The binder covers a patch of a DUF600 family protein from Pseudoalteromonas where a helix, the loop that follows it and a pair of strands joined by a turn come together.

Target sequence: MREENRQVPQQLGQYLYQQIKEPWSEARLVLDYHDDNMPRCSAFYYDTSTPKQAHVIPVSDEISVLFLSLFENATANQEENWQKAIFSVQRSGQFSLNFETTENED

The binder is a nanobody of 118 residues, starting from this sequence: EVKLVESGGGLVQPGGSLRLSCAASGFPVSTYIMGWYRQTPGKQRDLVADIRPEGRTVYGDSVKGRFTISRDNTKNTVYLQMNSLKPEDTAVYYCAALNLEELGQMYWGQGTQVTVSS

Here is the predicted structure of the unmutated complex.
Amino acid sequence: MREENRQVPQQLGQYLYQQIKEPWSEARLVLDYHDDNMPRCSAFYYDTSTPKQAHVIPVSDEISVLFLSLFENATANQEENWQKAIFSVQRSGQFSLNFETTENED
Amino acid sequence: EVKLVESGGGLVQPGGSLRLSCAASGFPVSTYIMGWYRQTPGKQRDLVADIRPEGRTVYGDSVKGRFTISRDNTKNTVYLQMNSLKPEDTAVYYCAALNLEELGQMYWGQGTQVTVSS
Repeated sequence: MREENRQVPQQLGQYLYQQIKEPWSEARLVLDYHDDNMPRCSAFYYDTSTPKQAHVIPVSDEISVLFLSLFENATANQEENWQKAIFSVQRSGQFSLNFETTENED
Repeated sequence: EVKLVESGGGLVQPGGSLRLSCAASGFPVSTYIMGWYRQTPGKQRDLVADIRPEGRTVYGDSVKGRFTISRDNTKNTVYLQMNSLKPEDTAVYYCAALNLEELGQMYWGQGTQVTVSS
């Protein structure tokens, strides 16, 4: 028996898409994994008229938990010290998930 | 199978009106995000308007106050009422549908030409 609603990327994209009430091009959900106890999620979108300006999307606890679980599952057997995940969705419904190990210094 | 069929395009003088229709099959229009996009030669498709399952609408800045998106769930059809048309509204207009539970699959009609010319 398959569990319903176990497609985490679909749930993340649905959440972001539902929060945006104006024309937009891209939305992102970002997980900063820097403390074992309290990773931080933030979300933004970019509208089509001001593409350099990010607009904040509120992130629920449920979404944070889902994204954290996706991150931990995706990185579980990798030797890289992944510290950040970026989930991105476009208006077309296309989405991507990327991981980063460190930020650039200086 | 998802299908979208647009109709109602044509030639109109500035200041005139047109109503575009998008007949949908394979899904209830009330459950998808339904939208109208337009494309001019050499440019990408731009959002004109969309209507969400809960009924909330979004409009592009250049059409606010002049265009109205609506849907008729009993006819499974989405409309774009276009008033006060301007030459810059000339484009191919596309109906689009997106089911958020099937991300990566935006469905498109074949498009209908709207020409506003004096």

Numbering runs sequentially along each chain and follows no antibody scheme. All structures and binding effects described here are computed predictions, not laboratory measurements.

On the target, the helix presents Q10, G13, Q14, Y17 and Q18, the loop runs from I20 to P23, and the strands and their turn supply V89 and R91 to F95. Each mutant is compared with the baseline, meaning the best design so far, which at first is the starting sequence.

Here L100S lowers predicted binding. In the baseline, this CDR3 leucine rests against Q14 and Y17 of the target helix. The mutant cannot be placed on the target with confidence, so its contacts are unknown, but serine is probably too small and polar to cover the tyrosine ring.

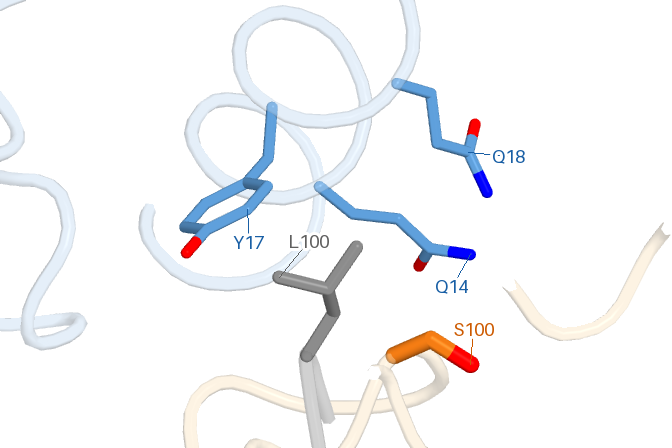
L100S laid onto the baseline pose near target Q14, Y17 and Q18, with the old side chain gray, the new one orange and target residues blue. Here and below, any dashes link polar atoms that lie close in one sampled model; the description keeps to bonds found in a majority of the models.

Try L100F, and modelled binding drops. Phenylalanine keeps the position hydrophobic, yet no reliable pose emerges. The fit against target Q14 and Y17 seems to depend on shape as well as on nonpolar character.

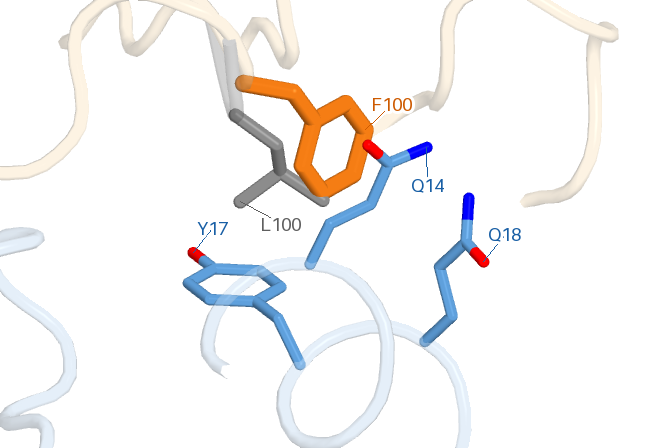
L100F beside target Q14, Y17 and Q18.

Predicted binding after V58N + E101R is reduced. Binder V58, in CDR2, lies against target K21 and E22, while E101, in CDR3, only grazes target Q10. The mutant's placement is uncertain. Losing the valine's nonpolar contact is a plausible cost, but it cannot be separated from the charge reversal.

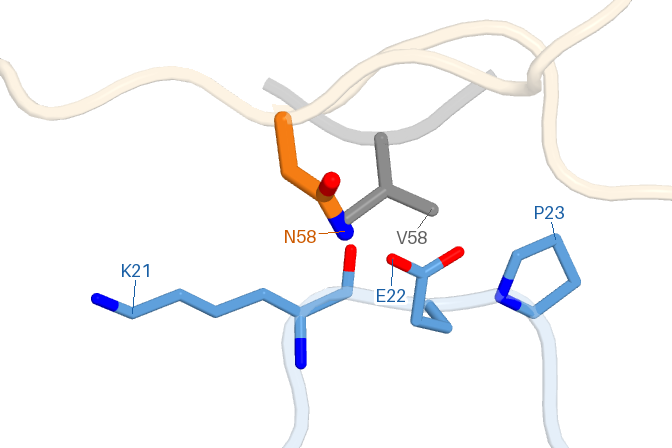
V58N beside target K21, E22 and P23.

In this binder, L100N + G104L is expected to reduce binding. The first change removes the leucine that meets target Q14 and Y17. The second replaces a CDR3 glycine whose backbone hydrogen-bonds to target G93 and Q94. No dependable complex results, and either change could be responsible.

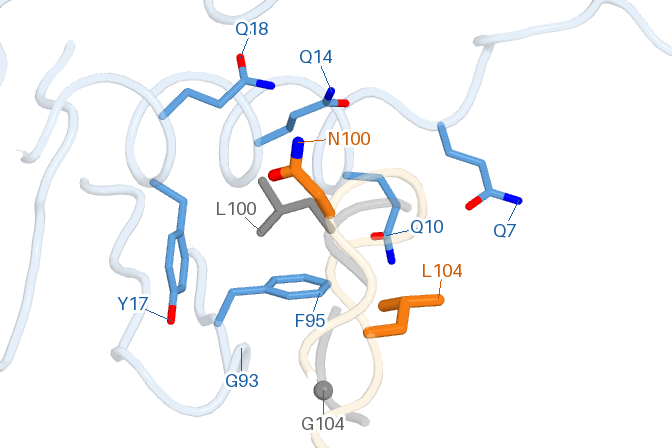
L100N + G104L laid onto the baseline pose, near target Q10, Q14, Y17, G93 and F95.

If you make V58T + L103F, computed binding goes down. In CDR3, L103 nestles among target Q10, G13, G93 and F95, where a rigid ring may fit poorly. Threonine at 58 adds a hydroxyl where valine meets target K21 and E22. With the pose unresolved, both explanations remain guesses.

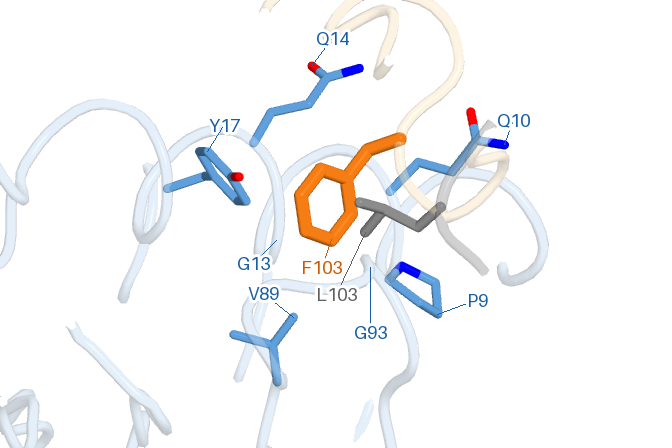
L103F among target Q10, G13, Q14, Y17 and G93.

Here I33L + G104Y keeps predicted binding about steady, and the baseline is retained. Leucine at CDR1 position 33 contacts target Y17, as isoleucine does. Y104 gives up the glycine's hydrogen bonds and only brushes target S92 to Q94, and binder L100 stops packing against Q14. New backbone hydrogen bonds may compensate, running from binder L100 and E101 to target Q14 and from binder M106 to target S92.

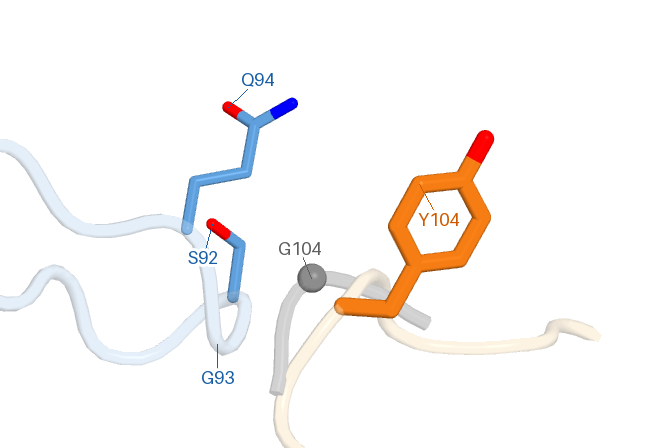
G104Y beside target S92, G93 and Q94.

Try G104F alone, and modelled binding drops. The glycine's bonds to target G93 and Q94 give way to an uncertain pose. A bulky side chain may disturb that close backbone approach, although the previous mutant shows that a similar ring can be tolerated alongside I33L.

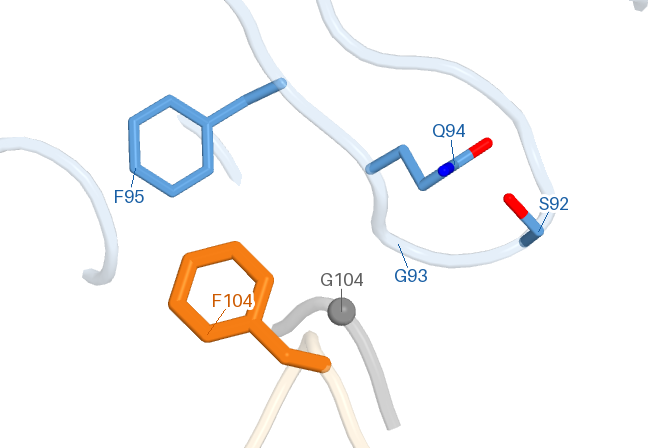
G104F beside target S92, G93, Q94 and F95.

Predicted binding after R56Y is improved, and this mutant becomes the baseline. In CDR2, R56 lies against target K21, placing like charges together. Tyrosine keeps that packing without the charge, which may explain the gain. Binder R52 takes over the hydrogen bond to the backbone of target Q18, though it now sits near K21 itself, and binder G104 loses its bond to target Q94.

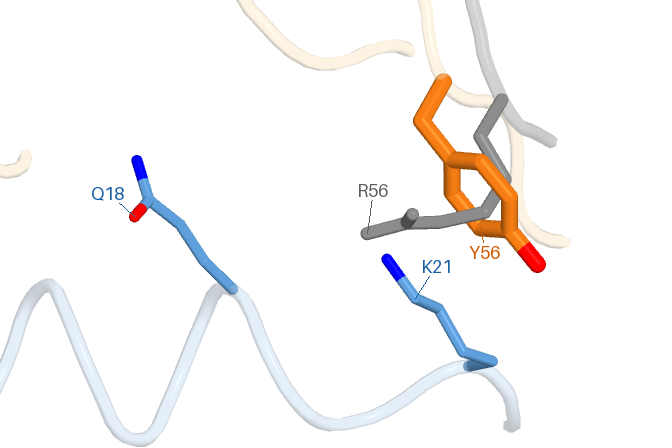
R56Y beside target Q18 and K21.

In this binder, V58I boosts predicted binding and is carried forward with R56Y. Isoleucine keeps the valine's contacts with target K21 and E22 and also reaches P23. One extra carbon appears to fill space against the nonpolar proline ring.

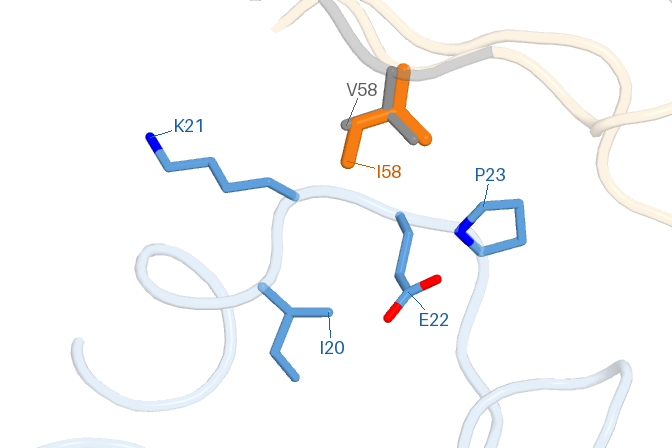
V58I beside target I20, K21, E22 and P23.

If you make L98I, computed binding goes down. In the baseline, this CDR3 leucine spans target Y17 on the helix and S92 and G93 at the turn. Isoleucine meets only Y17. The two side chains are the same size, so branching nearer the backbone probably costs the reach to the turn.

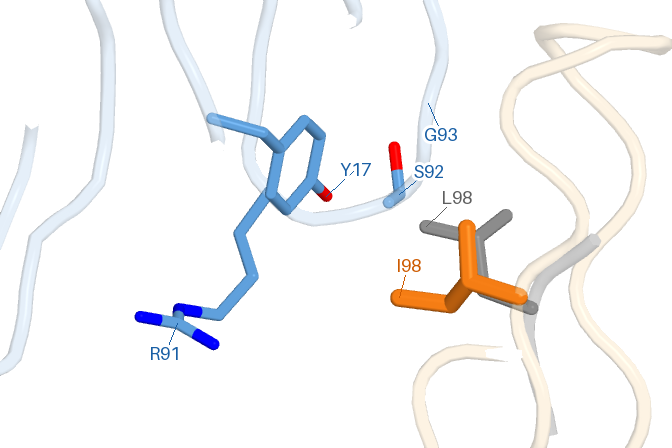
L98I beside target Y17, R91, S92 and G93.

Here I58W lowers predicted binding sharply. Tryptophan keeps target P23 but trades K21 and E22 for R91. Other contacts disappear too: framework Y37 with target R91, framework L47 with target P23, and binder L98 with target S92. The large ring seems to push its neighbours off the surface.

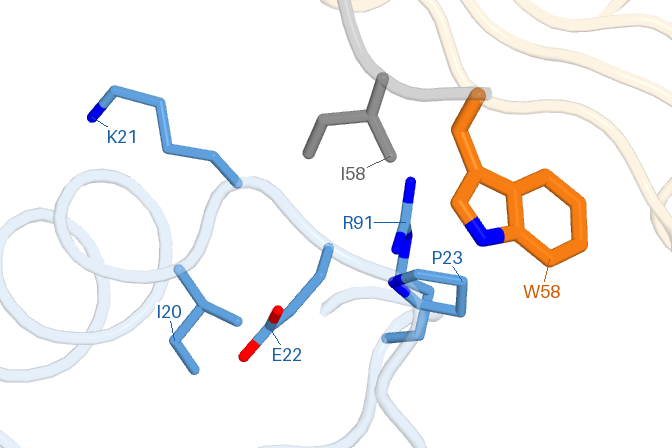
I58W beside target K21, E22, P23 and R91.

Try G104L alone, and modelled binding drops. Leucine finds contacts with target Q10 and F95, but the backbone-to-backbone hydrogen bond with target G93 is gone. The added packing apparently does not repay that loss.

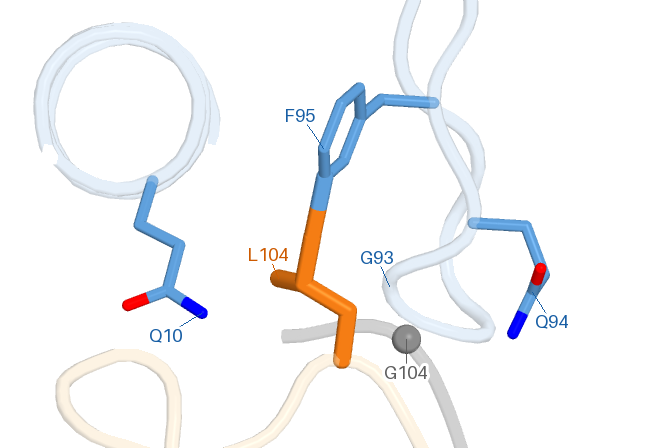
G104L beside target Q10, G93, Q94 and F95.

Predicted binding after L98H is reduced. Like isoleucine, histidine holds on to target Y17 and lets go of S92 and G93. That two very different side chains share this loss supports the idea that leucine helps by bridging helix and turn.

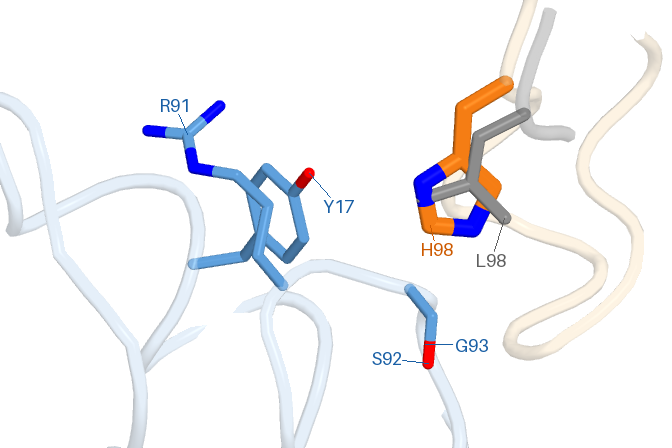
L98H beside target Y17, R91, S92 and G93.

In this binder, L103F alone greatly reduces predicted binding. Leucine sits against target G13, Q14, G93 and F95, with its backbone hydrogen-bonded to Q10. Phenylalanine loses that bond and only skims Q10, G93 and F95. The target glycines likely leave a hollow that takes a branched aliphatic tip better than a flat ring.

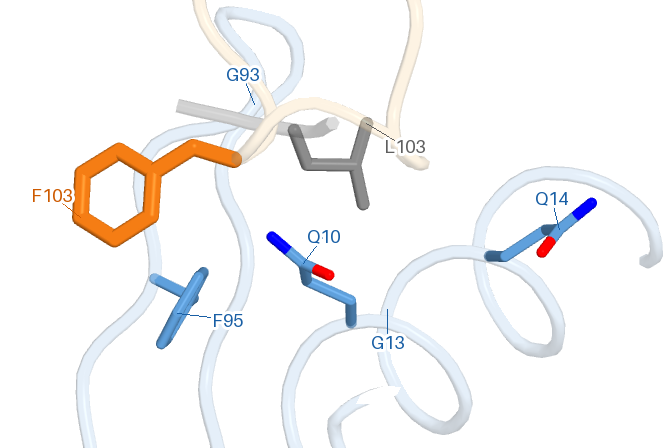
L103F among target Q10, G13, Q14, G93 and F95.

If you make D50N, computed binding goes down. In CDR2, D50 forms a salt bridge with target R91, whereas asparagine makes only glancing contact. Because the two residues are nearly identical in shape, the missing negative charge is the likely cause.

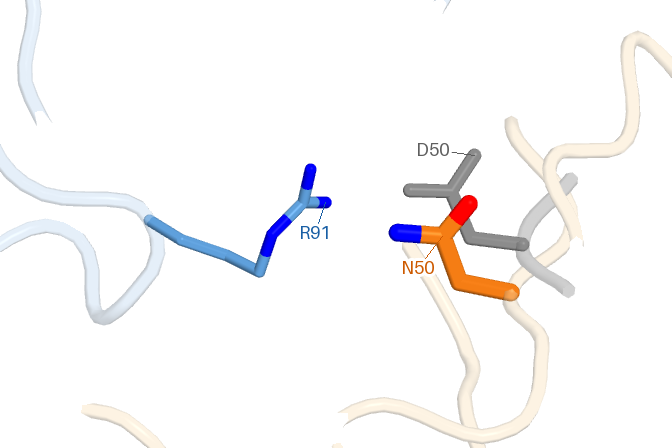
D50N beside target R91.

Here R52L + Y56W lowers predicted binding by a wide margin. In CDR2, R52 leans on target Y17 and hydrogen-bonds to the backbone of Y17 and I20. A leucine side chain cannot donate such bonds and hardly reaches Y17 and Q18, while W56 still contacts target K21. This points toward R52L, though neither change is tested alone.

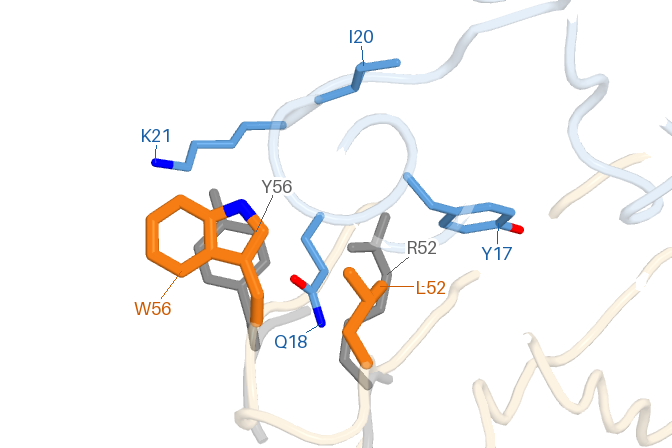
R52L + Y56W beside target Y17, Q18, I20 and K21.

Try I58T, and modelled binding drops. Threonine still meets target E22 and P23 but no longer K21. Being shorter and more polar than isoleucine, it probably covers the loop less well.

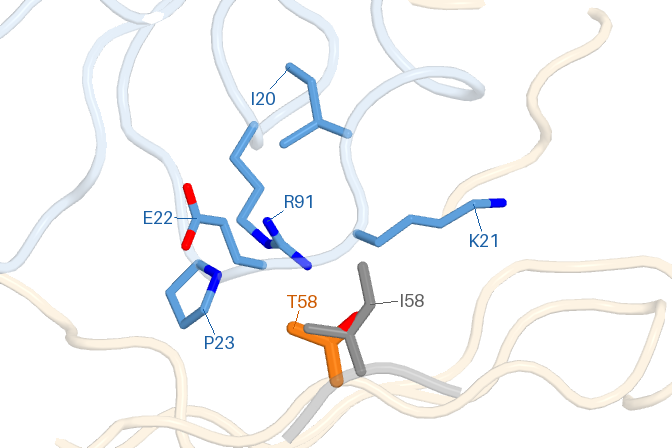
I58T beside target K21, E22, P23 and R91.

Predicted binding after L103H is strongly reduced. Where leucine fits among target G13, Q14, G93 and F95, histidine yields no trustworthy pose. It presumably shares the shape problem of phenylalanine and adds the cost of burying polar atoms.

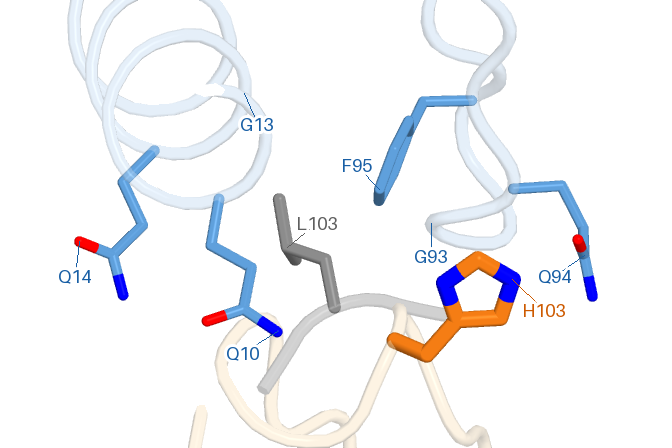
L103H among target Q10, G13, Q14, G93 and F95.

In this binder, I33L + E102R boosts predicted binding greatly, and both changes are kept. L33 still contacts target Y17. In CDR3, E102 only grazes target Q10, and R102 only grazes Q10 and Q14. Elsewhere, binder E101 and M106 gain backbone hydrogen bonds to target Q14 and S92 respectively, while L100 stops packing against Q14. These shifts also appear with I33L + G104Y, hinting that I33L helps CDR3 settle differently. Still, neither change is isolated, and their own contacts do not explain so large a gain.

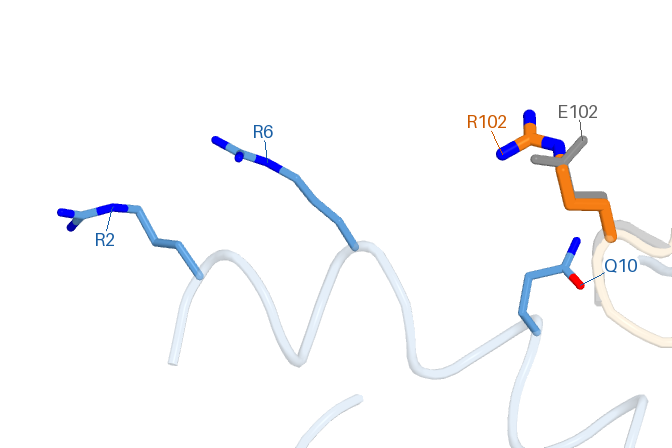
E102R beside target R2, R6 and Q10.

The best design overall is therefore I33L + R56Y + V58I + E102R. It is predicted to bind far better than the start, with a confidently modelled interface.

Final sequence: EVKLVESGGGLVQPGGSLRLSCAASGFPVSTYLMGWYRQTPGKQRDLVADIRPEGYTIYGDSVKGRFTISRDNTKNTVYLQMNSLKPEDTAVYYCAALNLERLGQMYWGQGTQVTVSS

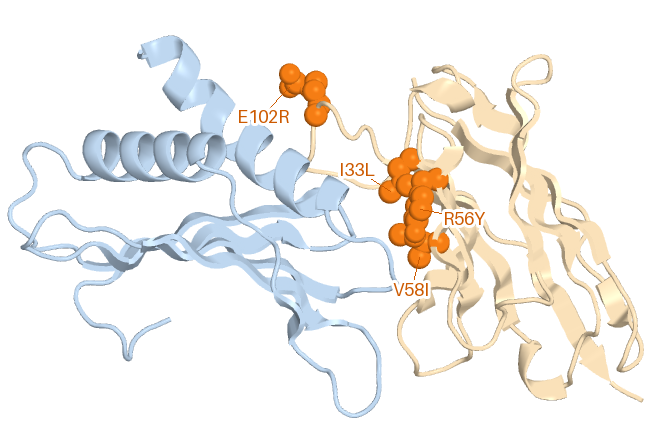
The whole final complex, with the target pale blue, the binder pale orange and the side chains that differ from the start as orange spheres.

For this target, the predictions favor closely fitted aliphatic side chains over the helix and strands. Binder L103 occupies the space by target G13, G93 and F95, binder L98 bridges Y17 and the turn, and binder L100 and L33 also cover Y17. Backbone hydrogen bonds from binder E101, L103, G104 and M106 tie CDR3 down, with glycine the safest choice at 104. Leucine at 33 and arginine at 102 are favored as a pair.

Along the target loop, they favor arginine at binder position 52 to bond to the backbone, an uncharged tyrosine at 56 beside K21, and a medium hydrophobe, best of all isoleucine, at 58. Target R91 is met by framework Y37 and L47. Aspartate is preferred to asparagine at binder position 50, although its salt bridge to R91 is not among the final design's contacts.

The predictions argue against rings at binder position 103 and tryptophan at 58 most strongly, along with R52L + Y56W. It also looks wise to avoid polar side chains at 58, replacements for leucine at 98 or 100, and added bulk at 104 on its own. On this surface, matching the shape appears to count for more than adding hydrophobic area.